# A minibinder against a helix-turn-helix protein

An arginine projecting from a helix, next to a phenylalanine and one turn from a glycine and an alanine, was the most distinctive residue of this site. The target was a helix-turn-helix protein from Gammaproteobacteria, and its partner was a 63-residue minibinder.

Target sequence: MAIPAPDQTEQDRRILTEATVNAATQLGLTNSRLAEVIGVSDSTVSRMKRGRYHLDPGAKEWELSLLLVRLFRSLGAICAGDGAVMRQWMASHNRDLRGVPEEAIRRVDGLVEVVDYLDAHRAVA

Starting binder: MTVDELAKEFEALSDEEQKEVLPPAYLAQYRSMMKNGVRIEQVIFILKEFLEITLEAWKRRNS

This is the structural model for those sequences.
């Protein structure tokens, strides 16, 4: 089984970090909320946004960030890329989820639930 | 495929070919992110799971 080259691994870290920041911004998450969702400090989020920190594949922050990016993709497909509609959905009470998605994703089980919900509703490949 | 390889292949496609590869909702998301100045590597990464499948299917139809 081949291990990715160090340069490719560093590129993967940078790319996921940048995608996570972008997803959070488009979804309307504050730095504090993003920090809570992916399990890092507010200062770590600030460093991510400045390019001074890249997510660690060996830590929970990696797994949680992948889920947030997946949330963004699935919601974006449903909303045809309309950022305002996506932010409204995140902030609004959802009967099926029995709560506000932005609040639900503060918990790992809530993040998984929201992702599963959106995946069930996104367009088929 | 790596993000860089996917980006090269997808960017090399014409507008018409891109419409054939990505369903309308995903294409709209791709174009919205590109218009907002998101780096191509991030855009492709966000869509990677889906794009790998649809690009491969498109290649098979056009081989």
């Amino acid at each position: 089984m081949a291990i990715p080259a160090p340069d490719q691994t560093e590129q993967d870290r940078r790319i996921l970090t940048e995608a996570t920041v972008n997803a959070a911004t488009q979804l309307g998450l504050t730095n504090s909320r993003l920090a809570e969702v992916i399990g890092v400090s507010d200062s770590t989020v600030s460093r991510m946004k400045r390019g001074r920190y890249h997510l660690d594949p060996g830590a929970k922050e990696w797994e949680l960030s992948l889920l947030l990016v997946r949330l963004f993709r699935s919601l974006g497909a449903i909303c045809a890329g309309d950022g305002a509609v996506m932010r409204q959905w995140m902030a609004s009470h959802n009967r099926d989820l029995r709560g506000v998605p932005e609040e639900a994703i503060r918990r790992v089980d809530g993040l998984v639930e929201v992702v599963d919900y959106l995946d069930a509703h996104r367009a088929v490949a | 495929m790596t993000v860089d390889e996917l980006a090269k292949e997808f960017e090399a496609l014409s507008d018409e070919e891109q419409k054939e590869v990505l369903p309308p909702a995903y294409l709209a998301q791709y174009r919205s992110m590109m218009k907002n100045g998101v780096r191509i590597e991030q855009v492709i990464f966000i869509l990677k799971e889906f794009l790998e499948i649809t690009l491969e299917a498109w290649k098979r139809r056009n081989s």

All structures and outcomes came from comparing computed models of the interface, and none was measured. Each mutant was built on the best design so far, called the baseline, and compared with it. Changes always refer to the binder.

## Helix 3 and the surface around target R73

The first change, A25G, removed a methyl group from helix 3 of a starting binder that could not be placed reliably on the target. When it came to A25G, predicted binding got far better, and this mutant became the baseline. G25 lay lightly against target G76, A77 and A80. Such small residues allow a helix to approach closely, so even a methyl may have been in the way.

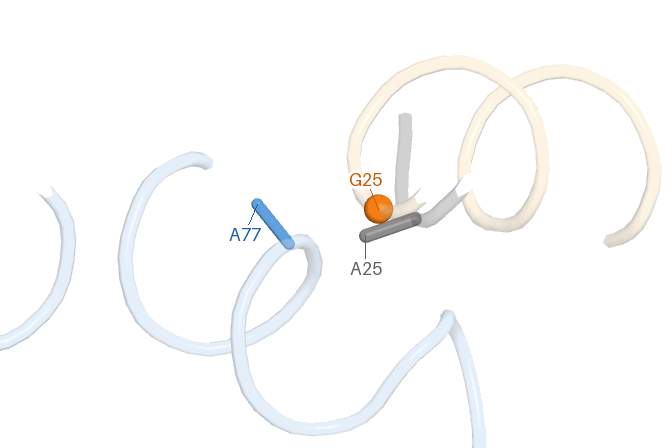
A25G beside target A77, with the old side chain in gray, the new residue in orange and the target in blue. In every panel, a dashed line is a polar contact in that particular model; only those that persist from model to model count as bonds in the text.

Y26R replaced a helix 3 tyrosine that rested on target R73, A77 and R122 and hydrogen-bonded to R122. Against the baseline, it lowered predicted affinity sharply. The arginine still reached target A77 but brought a positive charge close to R73 and R122. Repulsion probably compounded the loss of the ring and its hydrogen bond.

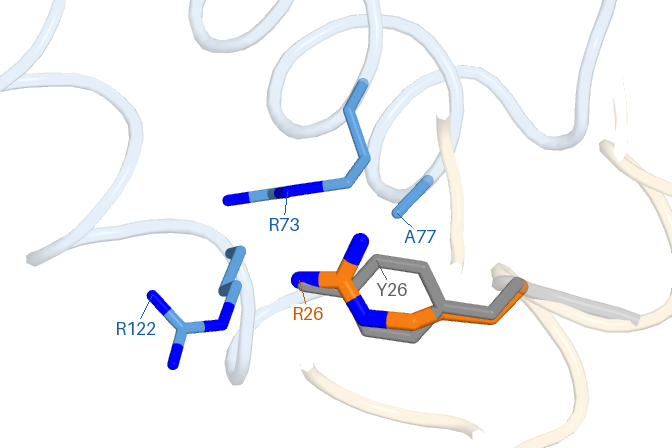
Y26R with target R73, A77 and R122.

Consider T2Y/G25M, which changed a loop threonine grazing target Q8 and the glycine facing target G76, A77 and A80. Modelled binding was far worse, and no reliable arrangement of the complex emerged. Crowding at position 25 would fit the advantage of glycine over alanine, although the tyrosine may have contributed.

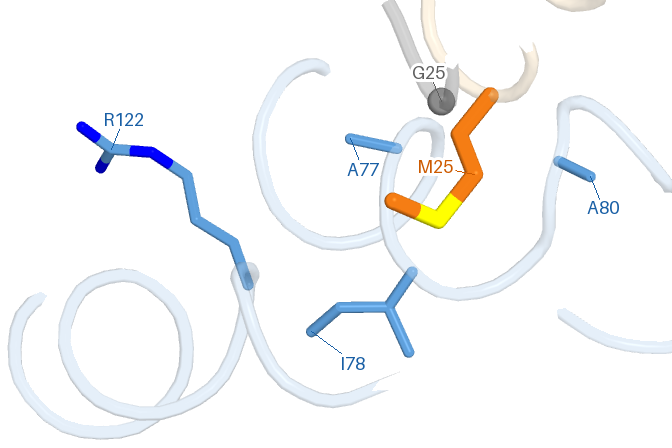
G25M with target A77, I78, A80 and R122.

In binder helix 4, E41 lay against target I15, and I46 sat among target A19, V69, F72 and R73. The E41V/I46L mutant was predicted to engage the target far less strongly than the baseline did. Its placement was too uncertain to read contacts from. Leucine branches differently from isoleucine and may have fitted poorly, but the two changes were not separated.

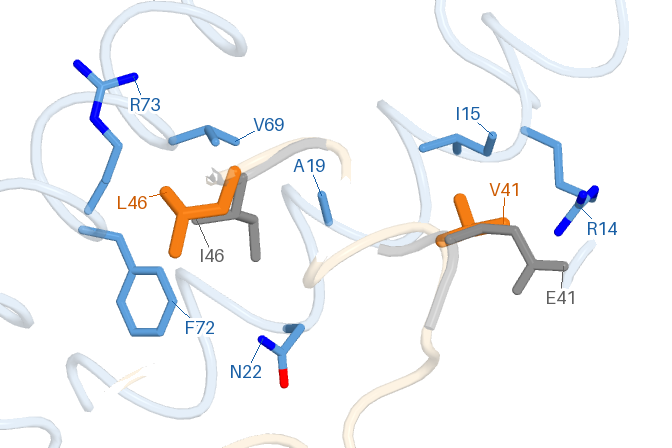
E41V/I46L laid onto the earlier design's pose, with target I15, A19, V69, F72 and R73.

Back in helix 3, binder Q29 hydrogen-bonded to the backbone of target F72 and leaned on R73 and G76. With Q29T, predicted binding got much worse. Threonine bonded to the backbone of target G76 instead and lost the packing, which suggested that it was too short to cover this surface.

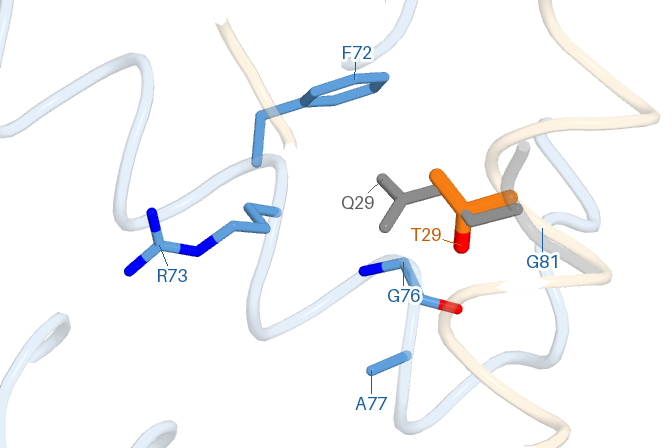
Q29T with target F72, R73, G76, A77 and G81.

Q29F/F50D changed that same glutamine along with a helix 4 phenylalanine that only brushed target R122. Relative to the baseline, the pair raised predicted affinity greatly, and both changes were carried forward with G25.

F29 spread across target F72, R73, G76, A77 and G81, while D50 formed salt bridges with target R73 and R122 and touched V124. Binder Y26 also reached target V124, and binder Q42 gained target A19 and N22, although binder S32, M33 and I46 gave up some packing. A flat ring suits backbone left exposed by glycines, and a carboxylate suits paired arginines, so either change or both could have produced the gain.

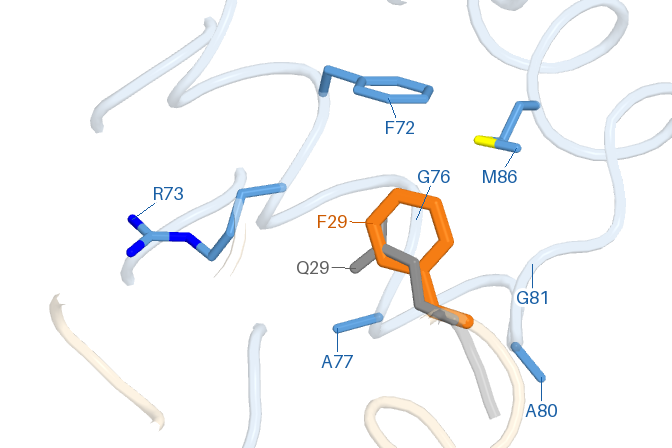
Q29F with target F72, R73, G76, A77 and G81.

## Helix 4 and the rim near target Q11 and E18

Take D4R/R39K. Binder D4, in helix 1, hydrogen-bonded to target Q11, and the binder's loop residue R39 made a salt bridge with target E18 while lying near the like charge of R14. The pair left modelled binding about the same and was not kept. R4 retained the hydrogen bond, K39 had no lasting contact, and binder E41 gained a bond to target Q11. The salt bridge may have been worth little, or its loss was offset.

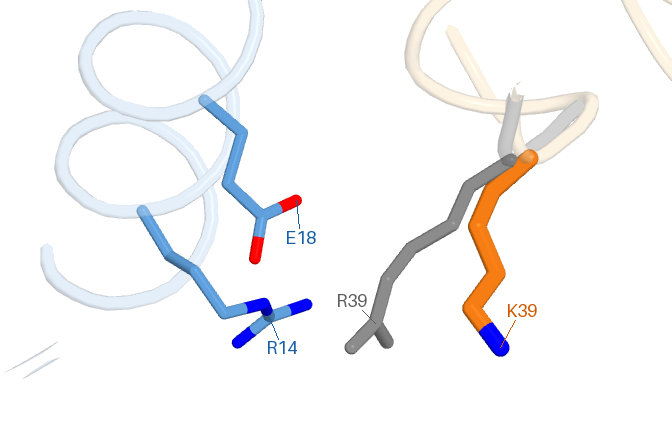
R39K with target R14 and E18.

E41M altered the helix 4 glutamate lying on target I15. This mutant was predicted to engage the target less strongly than the baseline did. Methionine still touched I15, and binder S32 gained target G81, but binder Q42 lost target A19 and N22, and binder D50 lost its packing on target R73. The cost seemed to come from small shifts along the helix.

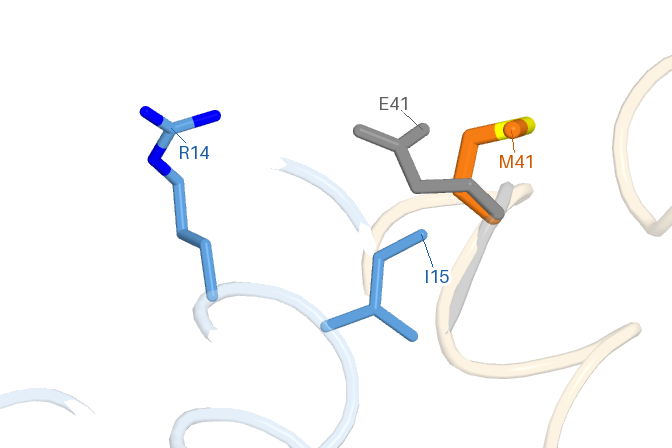
E41M with target R14 and I15.

Farther along helix 4, binder E49 formed a salt bridge with target R73. When it came to E49M, computed binding got worse. Methionine only skimmed the arginine, and binder Y26 and D50 both slipped off target V124. Removing a negative charge beside this basic patch was the likeliest cause.

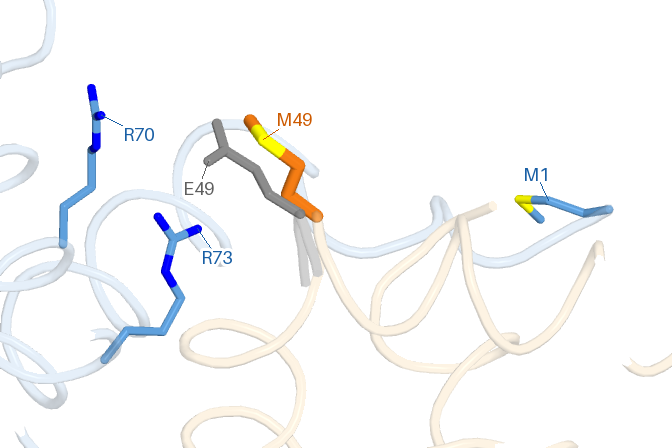
E49M with target M1, R70 and R73.

I46V/L47Y changed neighbours in helix 4, an isoleucine seated on target A19, F72 and R73 and a leucine that scarcely reached R73. Compared with the baseline, it lowered predicted affinity steeply. V46 kept target F72 and R73 but lost A19, and Y47 found no stable partner. Binder F45 also lost target A19, amid scattered gains and losses elsewhere. Valine may have left a gap over that alanine, though the tyrosine's share was unknown.

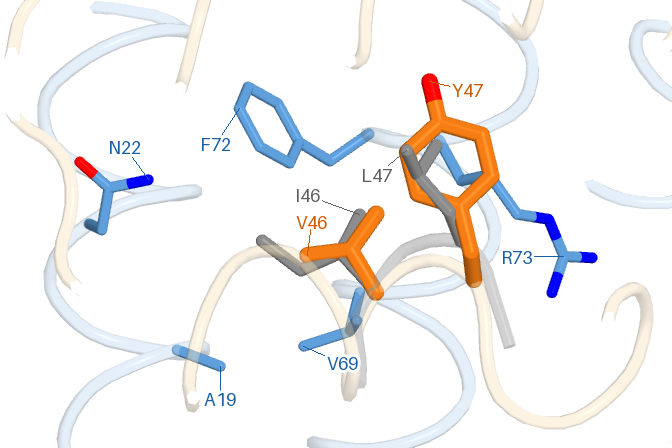
I46V/L47Y with target A19, N22, V69, F72 and R73.

Consider D4V, which replaced the helix 1 aspartate bonded to target Q11. It left predicted binding essentially alone, and the baseline stood. Valine made no persistent contact, so the hydrogen bond appeared dispensable, as often happens at an edge where water competes for polar groups.

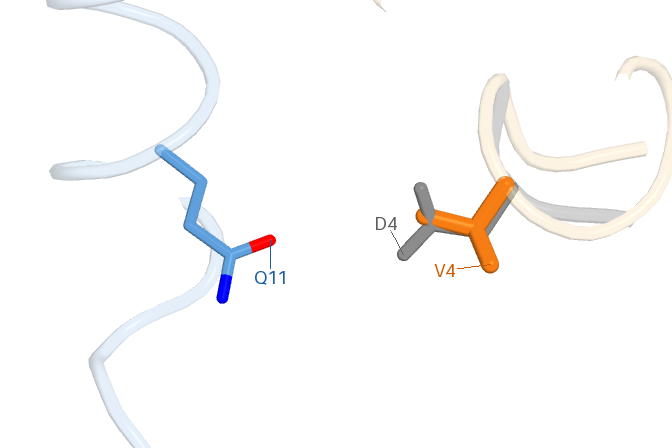
D4V with target Q11.

R39K by itself exchanged the loop arginine that paired with target E18. In the model, this mutant engaged the target about as strongly as the baseline did, and it was not adopted. Lysine kept the salt bridge and stayed near target R14. Binder E41 approached the like charge of target E18 and binder Y26 lost its packing on target R122, without evident cost. Either basic side chain seemed adequate.

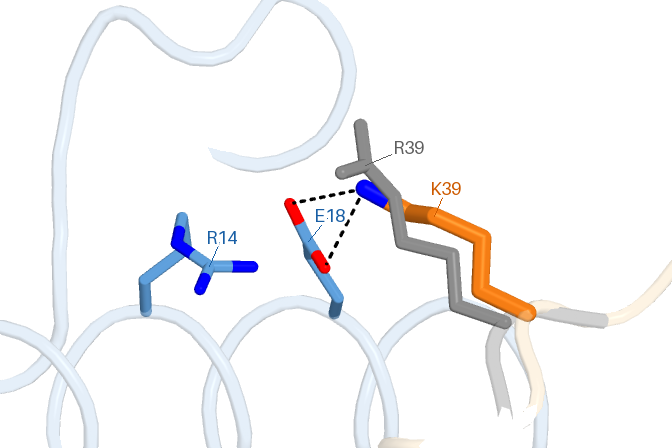
R39K alone, with target R14 and E18.

D4N/D50W replaced two aspartates, one bonded to target Q11 and the other bridging target R73 and R122 beside V124. Here predicted binding got far worse. N4 merely grazed Q11, and W50 had only a glancing contact with R122, with both salt bridges gone. Since position 4 had tolerated valine and arginine, the loss of D50 was probably responsible.

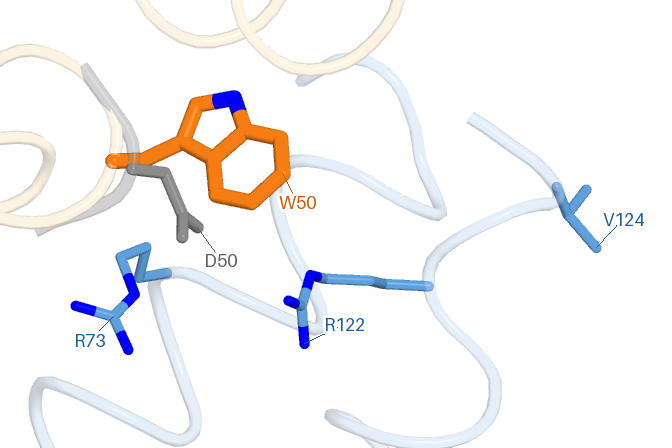
D50W with target R73, R122 and V124.

F29N/F45E changed the helix 3 ring covering the surface around target G76 and a helix 4 ring resting on target I15, L16 and A19. Against the baseline, it lowered predicted affinity drastically, and the binder no longer had a dependable position. Polar groups were presumably poor substitutes on these largely nonpolar patches, but neither change could be blamed alone.

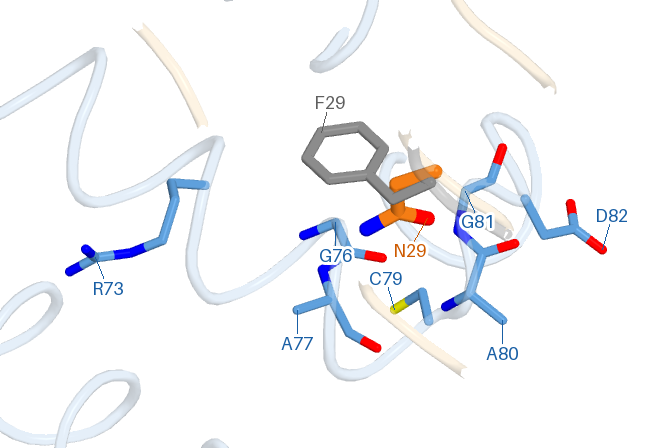
F29N laid onto the earlier design's pose, with target R73, G76, A77, A80 and G81.

Now take E41W, another change to the glutamate on target I15. It worsened modelled binding greatly. Tryptophan kept that contact, while binder R39 lost its salt bridge to target E18. That bridge had been lost harmlessly in D4R/R39K, so the contacts did not explain the size of the drop. Together with the methionine and valine mutants, the result hinted that an acid was preferred near target R14.

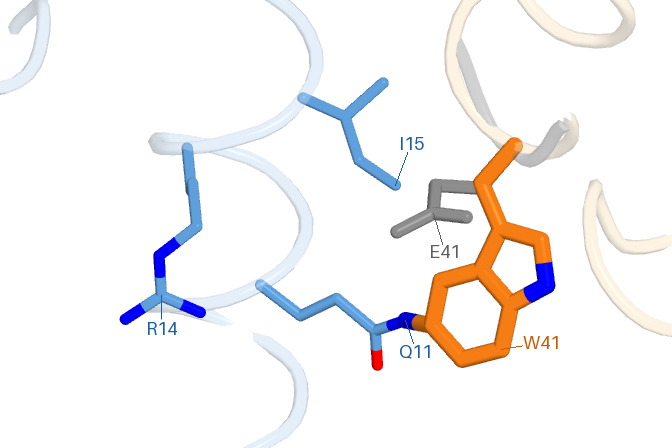
E41W with target Q11, R14 and I15.

Toward opposite ends of helix 4, binder Q42 lay on target E18, A19 and N22, hydrogen-bonding to N22, and binder T54 just reached target V124. The Q42V/T54F mutant was predicted to engage the target more strongly than the baseline did, and it became the new baseline.

V42 kept target E18 and A19, and F54 covered V124 and A125 at the target's C terminus. Binder S32 and M33 regained target G81 and F72, respectively. Meanwhile binder Y26 lost its packing on target R122 and V124, and binder E49 lost its bridge to target R73. Added nonpolar contact plausibly outweighed these losses, although the credit belonged to the pair.

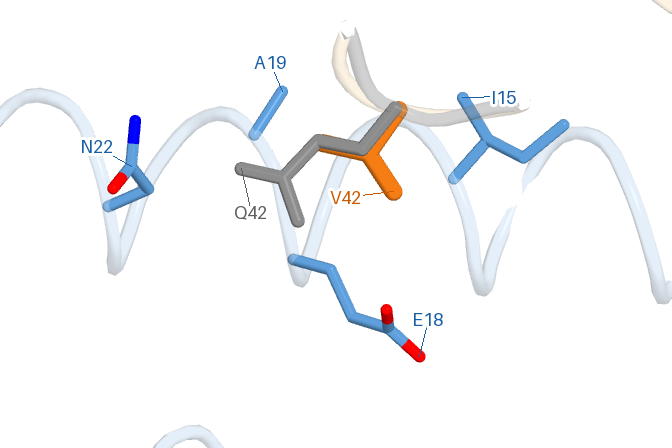
Q42V with target I15, E18, A19 and N22.

## The flanks of helix 3 and the adjoining loop

D4Q/A28M changed the aspartate bonded to target Q11 and a helix 3 alanine set against target A80. When it came to this pair, predicted binding got far worse, with no trustworthy placement of the binder. Given the tolerance of position 4, the likelier explanation was that methionine needed more room than the target's loop allowed.

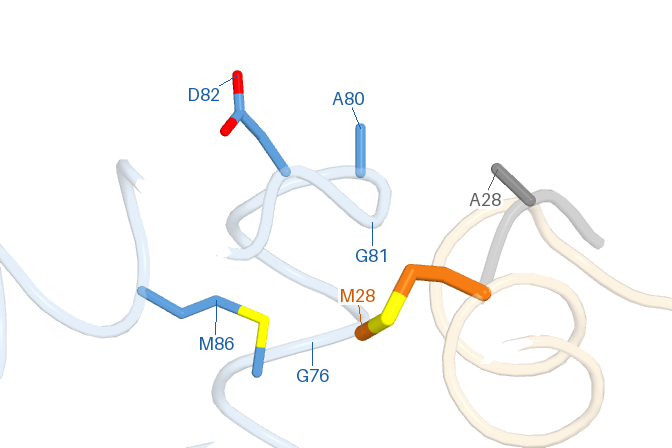
A28M with target G76, A80, G81, D82 and M86.

A28G/R39K changed the same alanine on target A80, together with the arginine paired with target E18. It kept predicted affinity near the baseline and was not carried forward. G28 lightly touched target A80 and G81, K39 lay against E18 and held the salt bridge, and binder E41 gained a bridge to target R14. Position 28 apparently accepted shrinking more readily than growth.

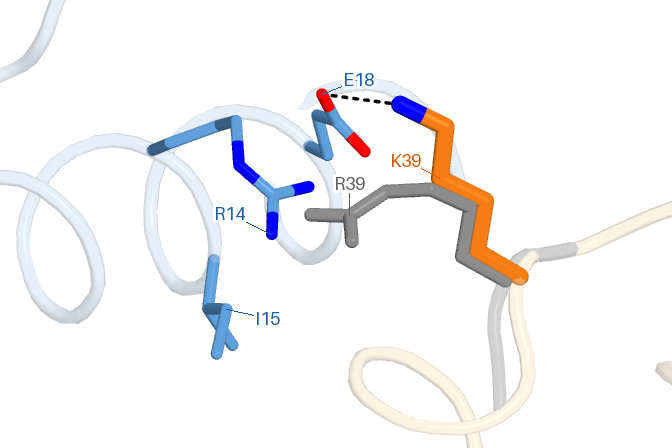
R39K with target R14, I15 and E18.

Consider M33Q/R39K, which combined that loop change with replacement of the helix 3 methionine resting on target F72. Computed binding hardly moved, and the baseline stayed. Q33 still touched F72 and added hydrogen bonds to target N22 and Q26, while K39 kept its salt bridge. Binder Y26, V38 and E41 gained contacts with target R122, N22 and R14, respectively. The new polar bonds may only have repaid the cost of shedding water.

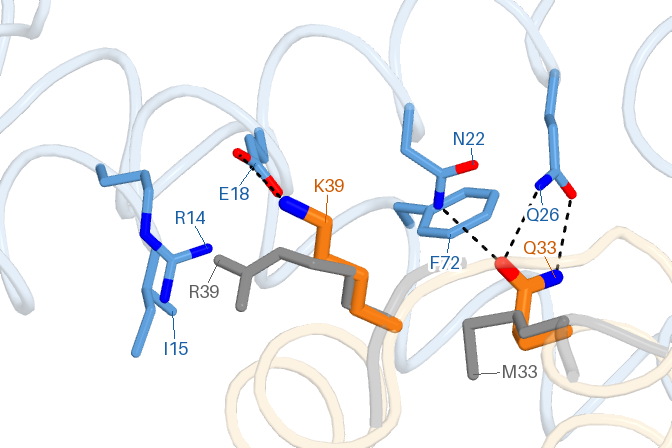
M33Q/R39K with target R14, E18, N22, Q26 and F72.

## The whole interface

The best design was A25G/Q29F/Q42V/F50D/T54F, which had a confidently modelled interface and was predicted to bind far better than the start.

Its sequence: MTVDELAKEFEALSDEEQKEVLPPGYLAFYRSMMKNGVRIEVVIFILKEDLEIFLEAWKRRNS

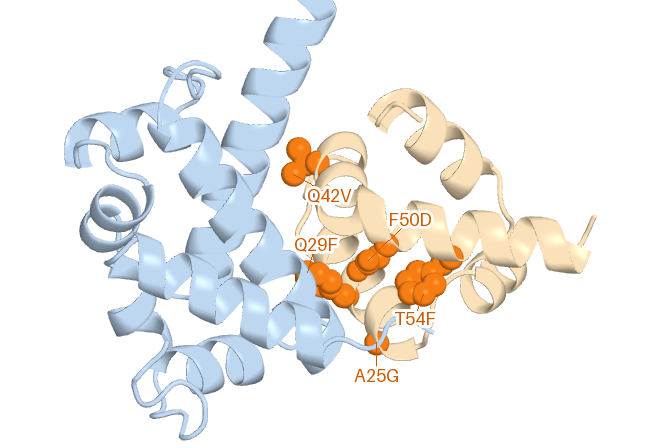
The final complex, with the target in pale blue, the binder in pale orange and side chains that differ from the start as orange spheres.

The predictions favored a binder that laid two helices across this target. On helix 3, that meant glycine at 25 and a small residue at 28, facing the low surface from target G76 to G81. It also meant tyrosine at 26, reaching target R122, and phenylalanine at 29, over target F72 and G76.

On helix 4, the favored design had hydrophobic F45 and I46 around target A19, glutamate at 41, and acids at 49 and 50, with D50 bridging target R73 and R122. V42 and F54 were favored as a pair, as were F29 and D50. Binder positions 4, 33 and 39 appeared more permissive. The models argued against bulk at 25 or 28, a short polar residue at 29, large hydrophobic residues at 41 or 50, and positive charge beside target R73 and R122.